# Fitting a minibinder to the loops of a gamma-glutamylcyclotransferase family protein

The surface this binder covers is mostly loop. Two arginines on a helix lead into a run of hydrophobic and small residues ending in a tyrosine, while a neighbouring loop adds a phenylalanine, a glutamate and a threonine. The target is a gamma-glutamylcyclotransferase family protein from Rhizobiaceae, and an 89-residue minibinder meets it mainly through its first two helices.

Target sequence: MVEIVHVFAFGTLKKGFVLHQRGLAGAHYCGRAQTRKAYPMVIAGQWFAPMMFDEPGTGSIVSGELYELSGEMLSKLDRLESVGQPGHFRKRIELETASGNLADAFAYFKARRLAVPIYTGYLSTYDDDRFVPTERRS

Starting binder: MPDYDSMTPEERHKMIADIIDFLEDLVAEDEEAIRIIQRGEEPEGRMTAKEIRQYMAVARDAYDYAEDPEQKRKLEAILARLARVLAAQ

Modelled complex:
């Protein structure tokens, strides 16, 4: 049975951002979406990463993009997003698509303690260009 | 550290409110980890002393820019809680 899954891209995986091609090449773009619940999302850490915390009801409705992937693509994306390292995980969340339909998808979360330091309060949209990808780190 | 000087007073107030909310949840998580250890169990994780000091610096910076007395009171409480979890290292 071919596994089909959905991913909500809210950060560096979004179209036009640095990890989009690396993470989502070959995935089917399903359109824009937003979270149904508020989530706290900040820019944080030594590398200016967008980080979303699994605290539904806090922060803002987060805007992003919905993609359809195979299970193989999801496994590759998990490795890119460091799933399995302390404080890195994915979880299904509820979304509302641009057409008003309900959807669910995996989103990549981080533990709050990884956000050292923080550079913003809670954001609804990630539109920062400071993120430093792994190959540019010392 | 947020660039508070580039913000309007309204933006600064909201930013500090978000930081307070973030820090309250963060310190509560570490306080729970301490209680788990006191029961003889293994928590998922704890902040290091270095991380706690970094968050104390975040709270102090926010305190210096806060104009709302209620925000100042909350940040003082957060700093006291962070100091206690640091001492439990």
């Amino acid at each position: 049975m071919v596994e089909i899954v959905h991913v909500f891209a809210f950060g560096t995986l979004k179209k036009g951002f640095v990890l989009h091609q690396r993470g989502l090449a070959g995935a089917h773009y399903c359109g824009r979406a937003q979270t149904r619940k508020a989530y706290p999302m900040v820019i944080a850490g030594q590398w200016f990463a967008p980080m979303m915390f699994d605290e539904p009801g806090t922060g803002s409705i987060v805007s992003g993009e919905l993609y359809e992937l195979s299970g193989e693509m999801l496994s590759k994306l998990d490795r890119l997003e460091s799933v399995g390292q302390p404080g890195h995980f994915r979880k299904r969340i509820e979304l509302e698509t641009a057409s008003g339909n309900l959807a669910d998808a995996f989103a990549y979360f981080k533990a709050r303690r990884l956000a050292v330091p923080i550079y913003t309060g809670y954001l609804s949209t990630y539109d920062d260009d400071r993120f430093v990808p792994t190959e540019r780190r010392s | 550290m947020p660039d508070y000087d580039s913000m309007t007073p309204e933006e600064r107030h909201k930013m500090i409110a978000d930081i307070i909310d973030f820090l309250e949840d963060l310190v509560a998580e570490d306080e729970e980890a301490i209680r788990i250890i006191q029961r003889g169990e293994e928590p998922e994780g704890r902040m290091t002393a270095k991380e706690i000091r970094q968050y104390m610096a975040v709270a102090r910076d926010a305190y210096d820019y806060a104009e709302d007395p209620e925000q100042k009171r909350k940040l003082e409480a957060i700093l006291a809680r962070l100091a206690r979890v640091l001492a439990a290292q």

All structures and binding outcomes here are computed, and none has been measured. Each step makes substitutions in the incumbent, the best design so far.

## Helix 1 and the N-terminus

The Met15Tyr variant is predicted to underperform the starting design, which stays the incumbent. Binder Met15 lies against target Thr120 and Gly121, whereas the tyrosine variant cannot be placed reliably. A rigid ring may be too bulky this close to the target's backbone.

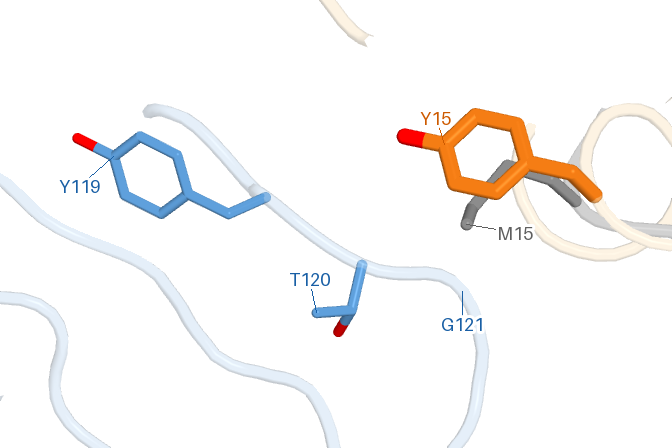
Met15Tyr beside target Tyr119, Thr120 and Gly121, with the old side chain gray, the new one orange and target residues blue. Here and below, any dashes link polar atoms that lie close in one sampled model; the text goes by what most predictions agree on, which may be fewer bonds.

Met1Trp leaves the binder's modelled hold about as it was. Methionine grazes target Ile118 and Tyr119; tryptophan settles on target Pro117, while binder Ile19 loses contact with target Ile118. Gain and loss may cancel, and Met1 stays.

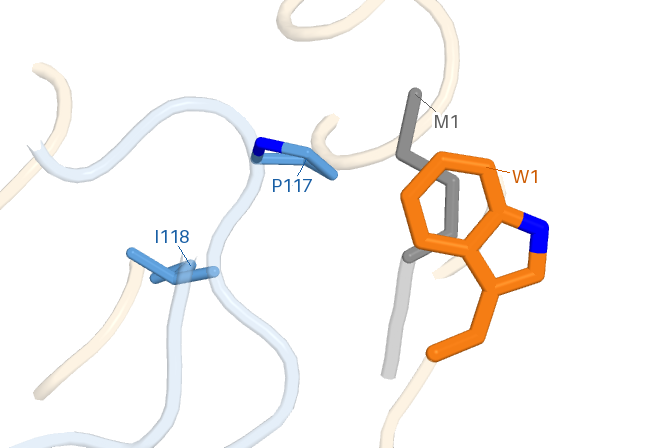
Met1Trp with target Pro117 and Ile118.

With Asp25Lys + Leu26Ile, binding is expected to be far better. Binder Asp25 puts a negative charge near target Glu55. Lysine instead makes a salt bridge with that glutamate and a hydrogen bond to target Thr58, although it lies against the positive target Arg112. Isoleucine, like leucine, rests on target Arg112 and Arg113. The charge reversal is the more obvious chemical change, but neither substitution is tested alone. Both enter the incumbent.

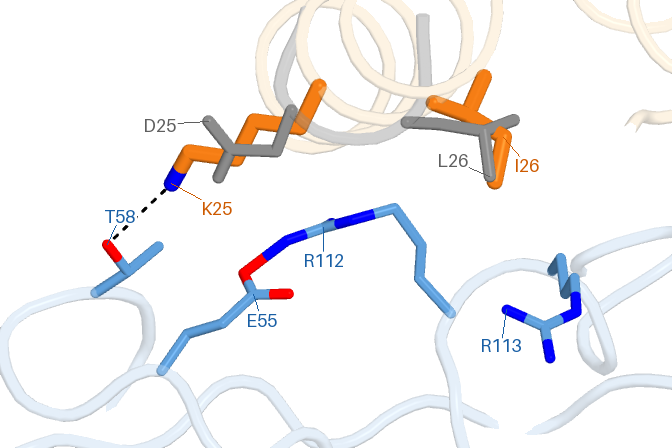
Asp25Lys + Leu26Ile with target Glu55, Thr58, Arg112 and Arg113.

Asp18Met + Val58Ile has greatly diminished predicted affinity and is set aside. Binder Asp18 sits against target Gly121 and Tyr122, hydrogen bonding to the latter's backbone, while binder Val58 skims target Pro117 and Ile118. The variant has no dependable placement. Losing the polar anchor could explain this, though the isoleucine may contribute.

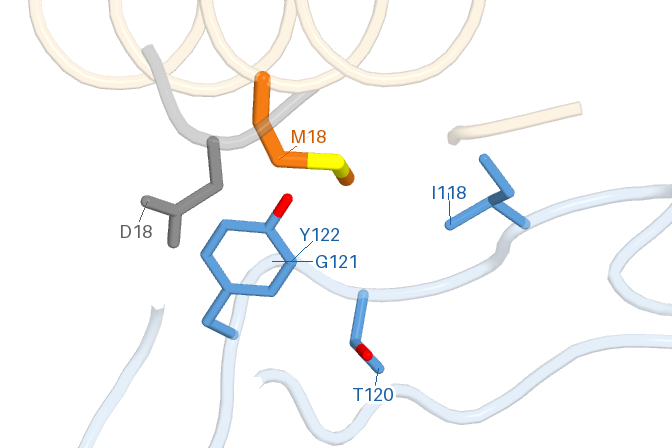
Asp18Met with target Ile118, Thr120, Gly121 and Tyr122.

## The arginine pair and helix 2

Following Ile26Val, computed binding is essentially unaltered. The shorter side chain keeps its contact with target Arg112 but gives up target Arg113, suggesting that this second contact adds little. The incumbent keeps Ile26.

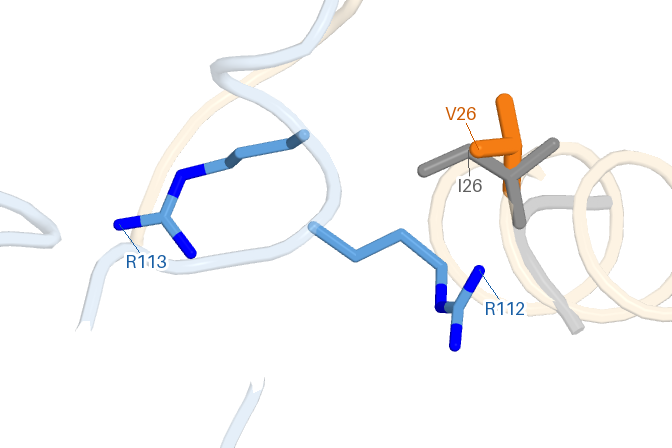
Ile26Val with target Arg112 and Arg113.

The Gln54Met variant's predicted binding parallels the incumbent's. On binder helix 2, glutamine leans on target Val116, and methionine reaches target Pro117 as well. The extra nonpolar contact brings no evident benefit, so Gln54 remains.

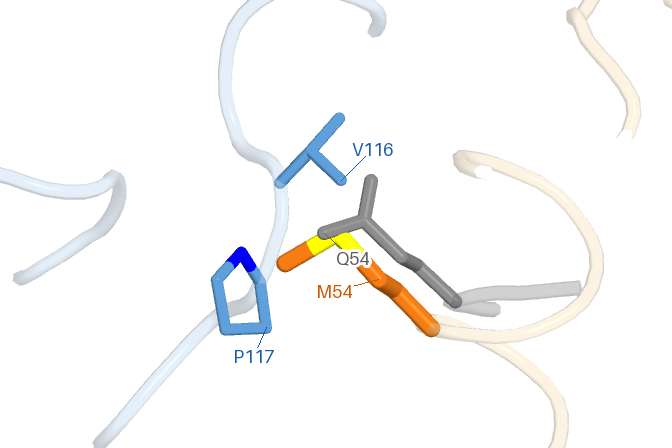
Gln54Met with target Val116 and Pro117.

## Along the target's tyrosine-bearing loop

Phe22Glu leaves the modelled hold looser and is dropped. On binder helix 1, Phe22 nestles among target Phe53, Arg112, Ala115 and Ile118. Glutamate forms a salt bridge with target Arg112 and a hydrogen bond to target Tyr122, but no longer touches Ala115, and binder Ile26 parts from target Arg113. The polar bonds probably cannot repay the cost of putting a charge among hydrophobic neighbours.

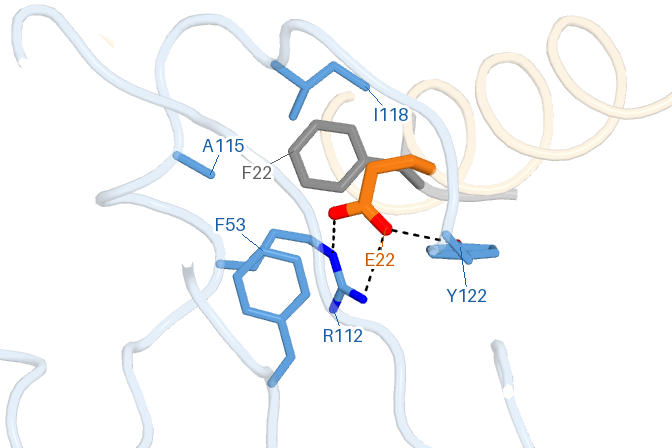
Phe22Glu with target Phe53, Arg112, Ala115, Ile118 and Tyr122.

If Asp18Ala is made, binding is expected to be far poorer. Alanine still touches target Gly121 and Tyr122, but its methyl group cannot hydrogen bond to the Tyr122 backbone. That points to the polar bond as the main contribution of binder Asp18, which stays.

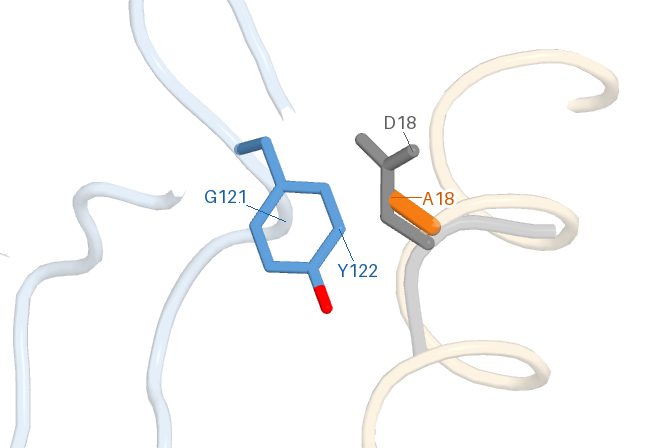
Asp18Ala with target Gly121 and Tyr122.

For Asp21Gly + Ile26His, predicted affinity falls far below the incumbent's. Binder Asp21 lies against target Tyr122 and hydrogen bonds to it; glycine hardly reaches it, and the bond from binder Phe22's backbone to that tyrosine also disappears. Histidine keeps contact with both target arginines and adds a hydrogen bond to the Arg112 backbone. Glycine may both release the tyrosine and destabilize helix 1, but this step cannot apportion blame. Neither substitution is kept.

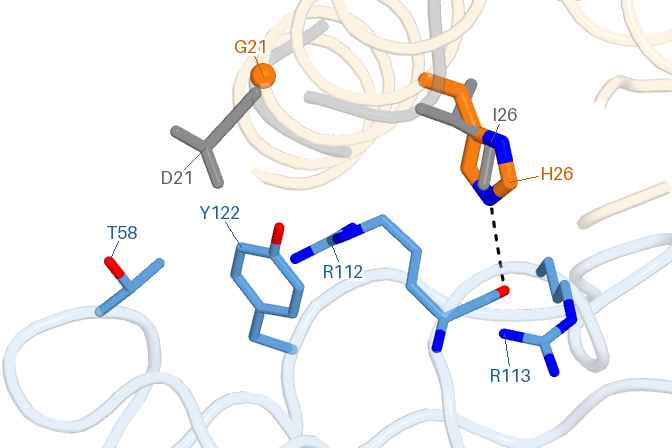
Asp21Gly + Ile26His with target Thr58, Arg112, Arg113 and Tyr122.

After Met1Val, modelled binding is about the same. Valine, like methionine, only brushes target Ile118 and Tyr119, so the binder's first side chain seems to matter little. Met1 is retained.

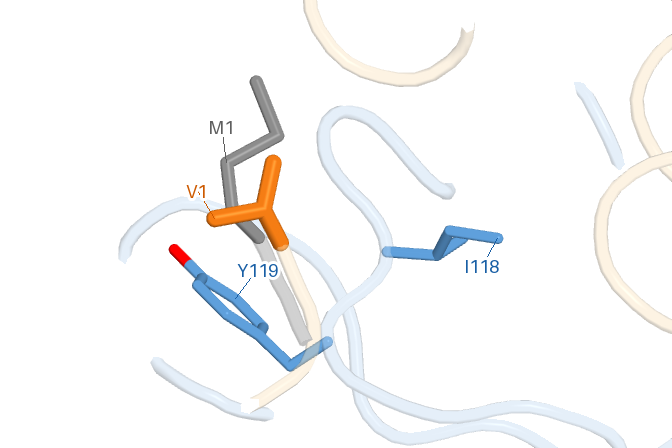
Met1Val with target Ile118 and Tyr119.

The Phe22His variant is predicted to roughly match the incumbent. Histidine keeps a ring against target Phe53, Arg112 and Ile118, and adds hydrogen bonds to target Arg112 and the backbone of target Ala115. Set beside the glutamate result, this suggests that the site accepts polarity in a flat, largely neutral ring. Phe22 stays.

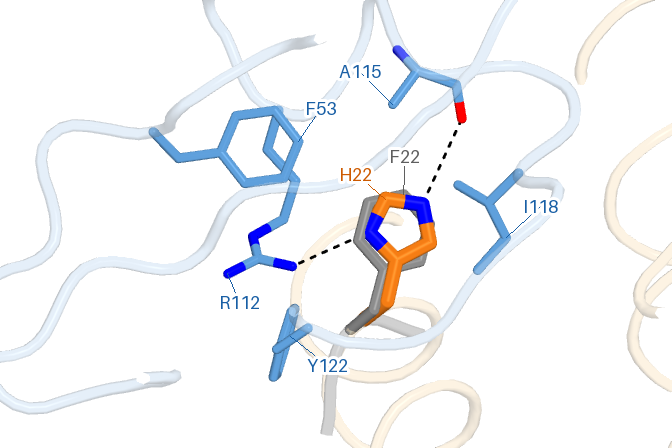
Phe22His with target Phe53, Arg112, Ala115, Ile118 and Tyr122.

Asp18Asn leaves the computed hold much looser. Although similar in size to aspartate, asparagine loses the hydrogen bond to target Tyr122's backbone and the contact with target Gly121. New contacts from binder Phe22 to target Tyr122 and binder Val58 to target Ile118 do not compensate. The carboxylate itself appears to matter, and the incumbent keeps it.

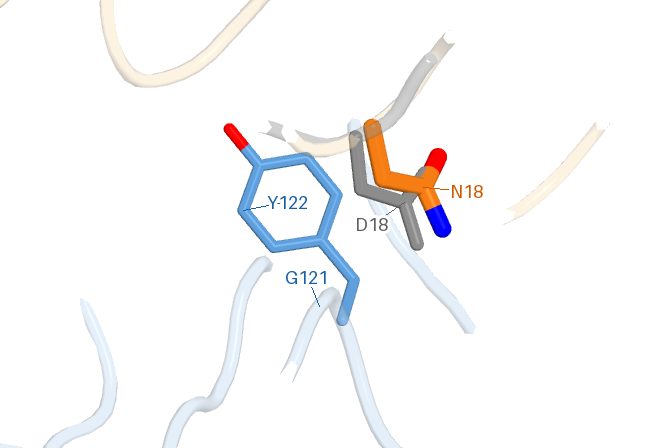
Asp18Asn with target Gly121 and Tyr122.

## The binder's loops and the face of helix 1

With Met47Leu, binding is expected to be better, and the variant becomes the incumbent. Methionine in this binder loop makes no lasting contact with the target, and leucine only grazes target Arg113. The contacts do not explain the gain.

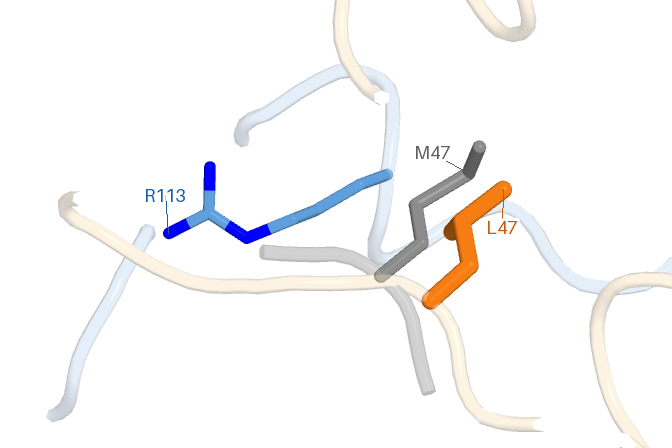
Met47Leu with target Arg113.

Met15Leu + Phe22Trp has sharply diminished predicted affinity. Leucine keeps target Thr120 but loses target Gly121. Tryptophan still meets target Phe53, Arg112, Ala115 and Ile118, yet loses both the contact and the hydrogen bond with target Tyr122. Binder Ile26 also leaves target Arg113. The larger ring may displace helix 1, or the branched leucine may fit poorly; the effects cannot be separated, and both are dropped.

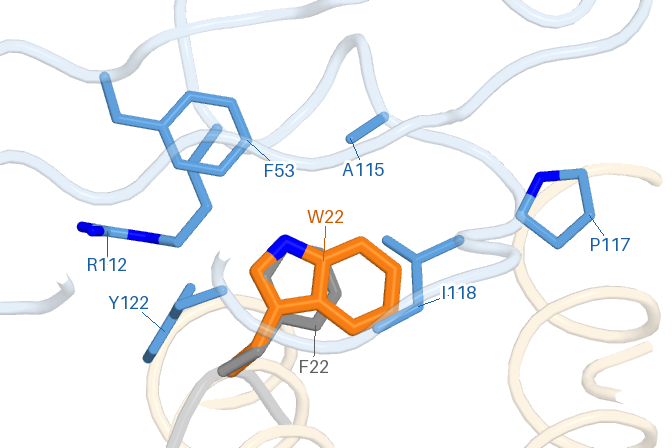
Phe22Trp with target Phe53, Arg112, Ala115, Pro117, Ile118 and Tyr122.

Following Met15Asn, computed binding is enhanced. Asparagine trades methionine's packing against target Thr120 and Gly121 for a hydrogen bond to the Gly121 backbone. Further hydrogen bonds join the backbones of binder Met1 and target Ile118, and link binder Lys14 to target Tyr122's backbone. Binder Lys25 is no longer close to the charge of target Arg112, though binder Asp21 now nears target Glu55. A small polar group plausibly suits this exposed backbone better than bulk does, which also fits the tyrosine result. Asn15 is carried forward.

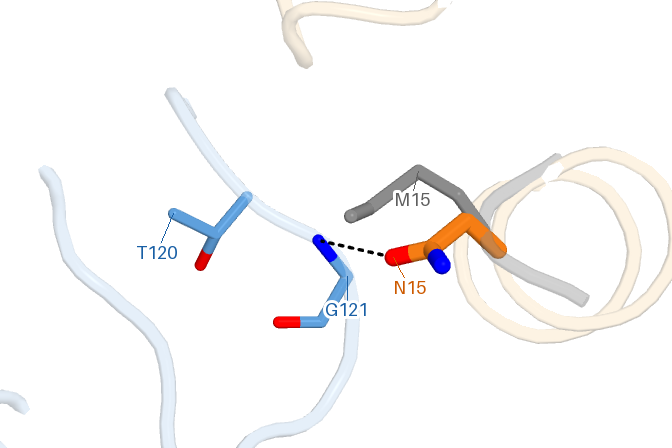
Met15Asn with target Thr120 and Gly121.

The Pro2Ile variant's modelled binding is on a par with the incumbent's. Either residue in this binder loop rests on target Tyr119 and Thr120. The backbone bond between binder Met1 and target Ile118 vanishes without evident cost, so it is probably dispensable. Pro2 remains.

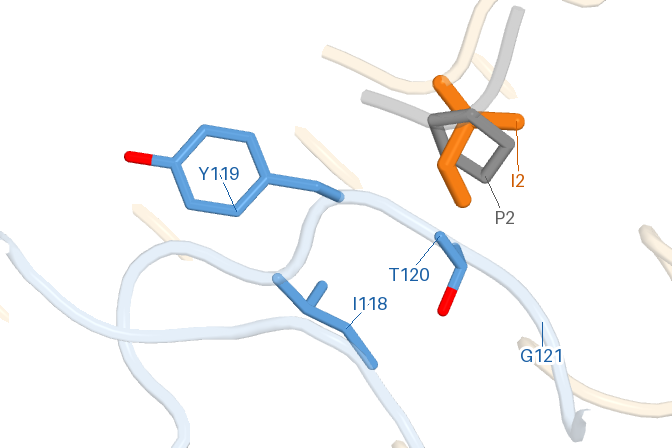
Pro2Ile with target Ile118, Tyr119, Thr120 and Gly121.

Met1Leu + Gly45Arg leaves the predicted hold far looser and is not kept. The binder docks differently: leucine skims target Tyr119 without the backbone bond to target Ile118, and binder loop position 45 moves from brushing target Arg113 to brushing target Ser138. Repulsion between the new arginine and target Arg113 is one possible cause, though neither substitution is isolated.

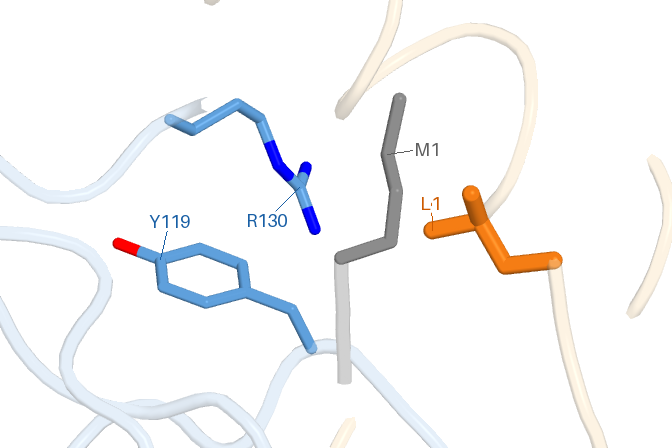
Met1Leu with target Tyr119 and Arg130, the old binder laid onto the new pose.

## The whole interface

The best design in the series carries Met15Asn + Asp25Lys + Leu26Ile + Met47Leu and is predicted to bind far better than the start.

Final binder: MPDYDSMTPEERHKNIADIIDFLEKIVAEDEEAIRIIQRGEEPEGRLTAKEIRQYMAVARDAYDYAEDPEQKRKLEAILARLARVLAAQ

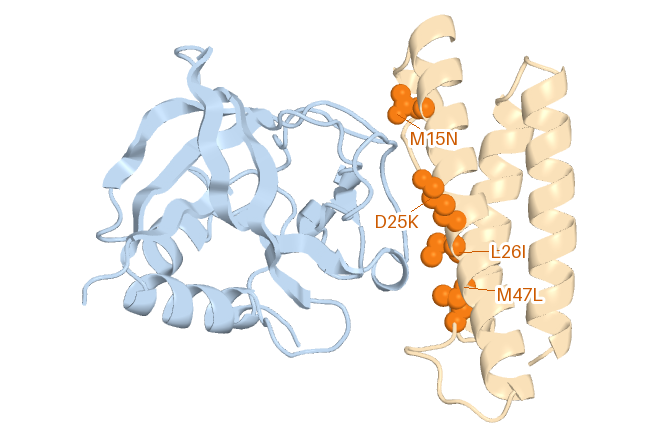
The final complex, with the target pale blue, the binder pale orange and side chains that differ from the start as orange spheres.

The predictions favor a binder whose first helix offers precise polar partners to target Gly121 and Tyr122: asparagine at binder position 15, aspartate at 18 and, on less direct evidence, aspartate at 21. Binder position 22 does best with a modest ring, phenylalanine or histidine. Lysine at 25, facing target Glu55, is favored together with isoleucine or valine at 26. Leucine is preferred at 47 for unclear reasons, while Glu51, Gln54 and Tyr55 on binder helix 2 cover target Val116.

The predictions argue against replacing binder Asp18, even with asparagine, and against tyrosine at 15 or glutamate at 22. Glycine at 21, tryptophan at 22 and arginine at 45 are suspect, though each appears only in a pair. Extra hydrophobic contact at binder positions 1 and 54 earns little; the modelled target responds more to matched charges and hydrogen bonds to its loop backbone.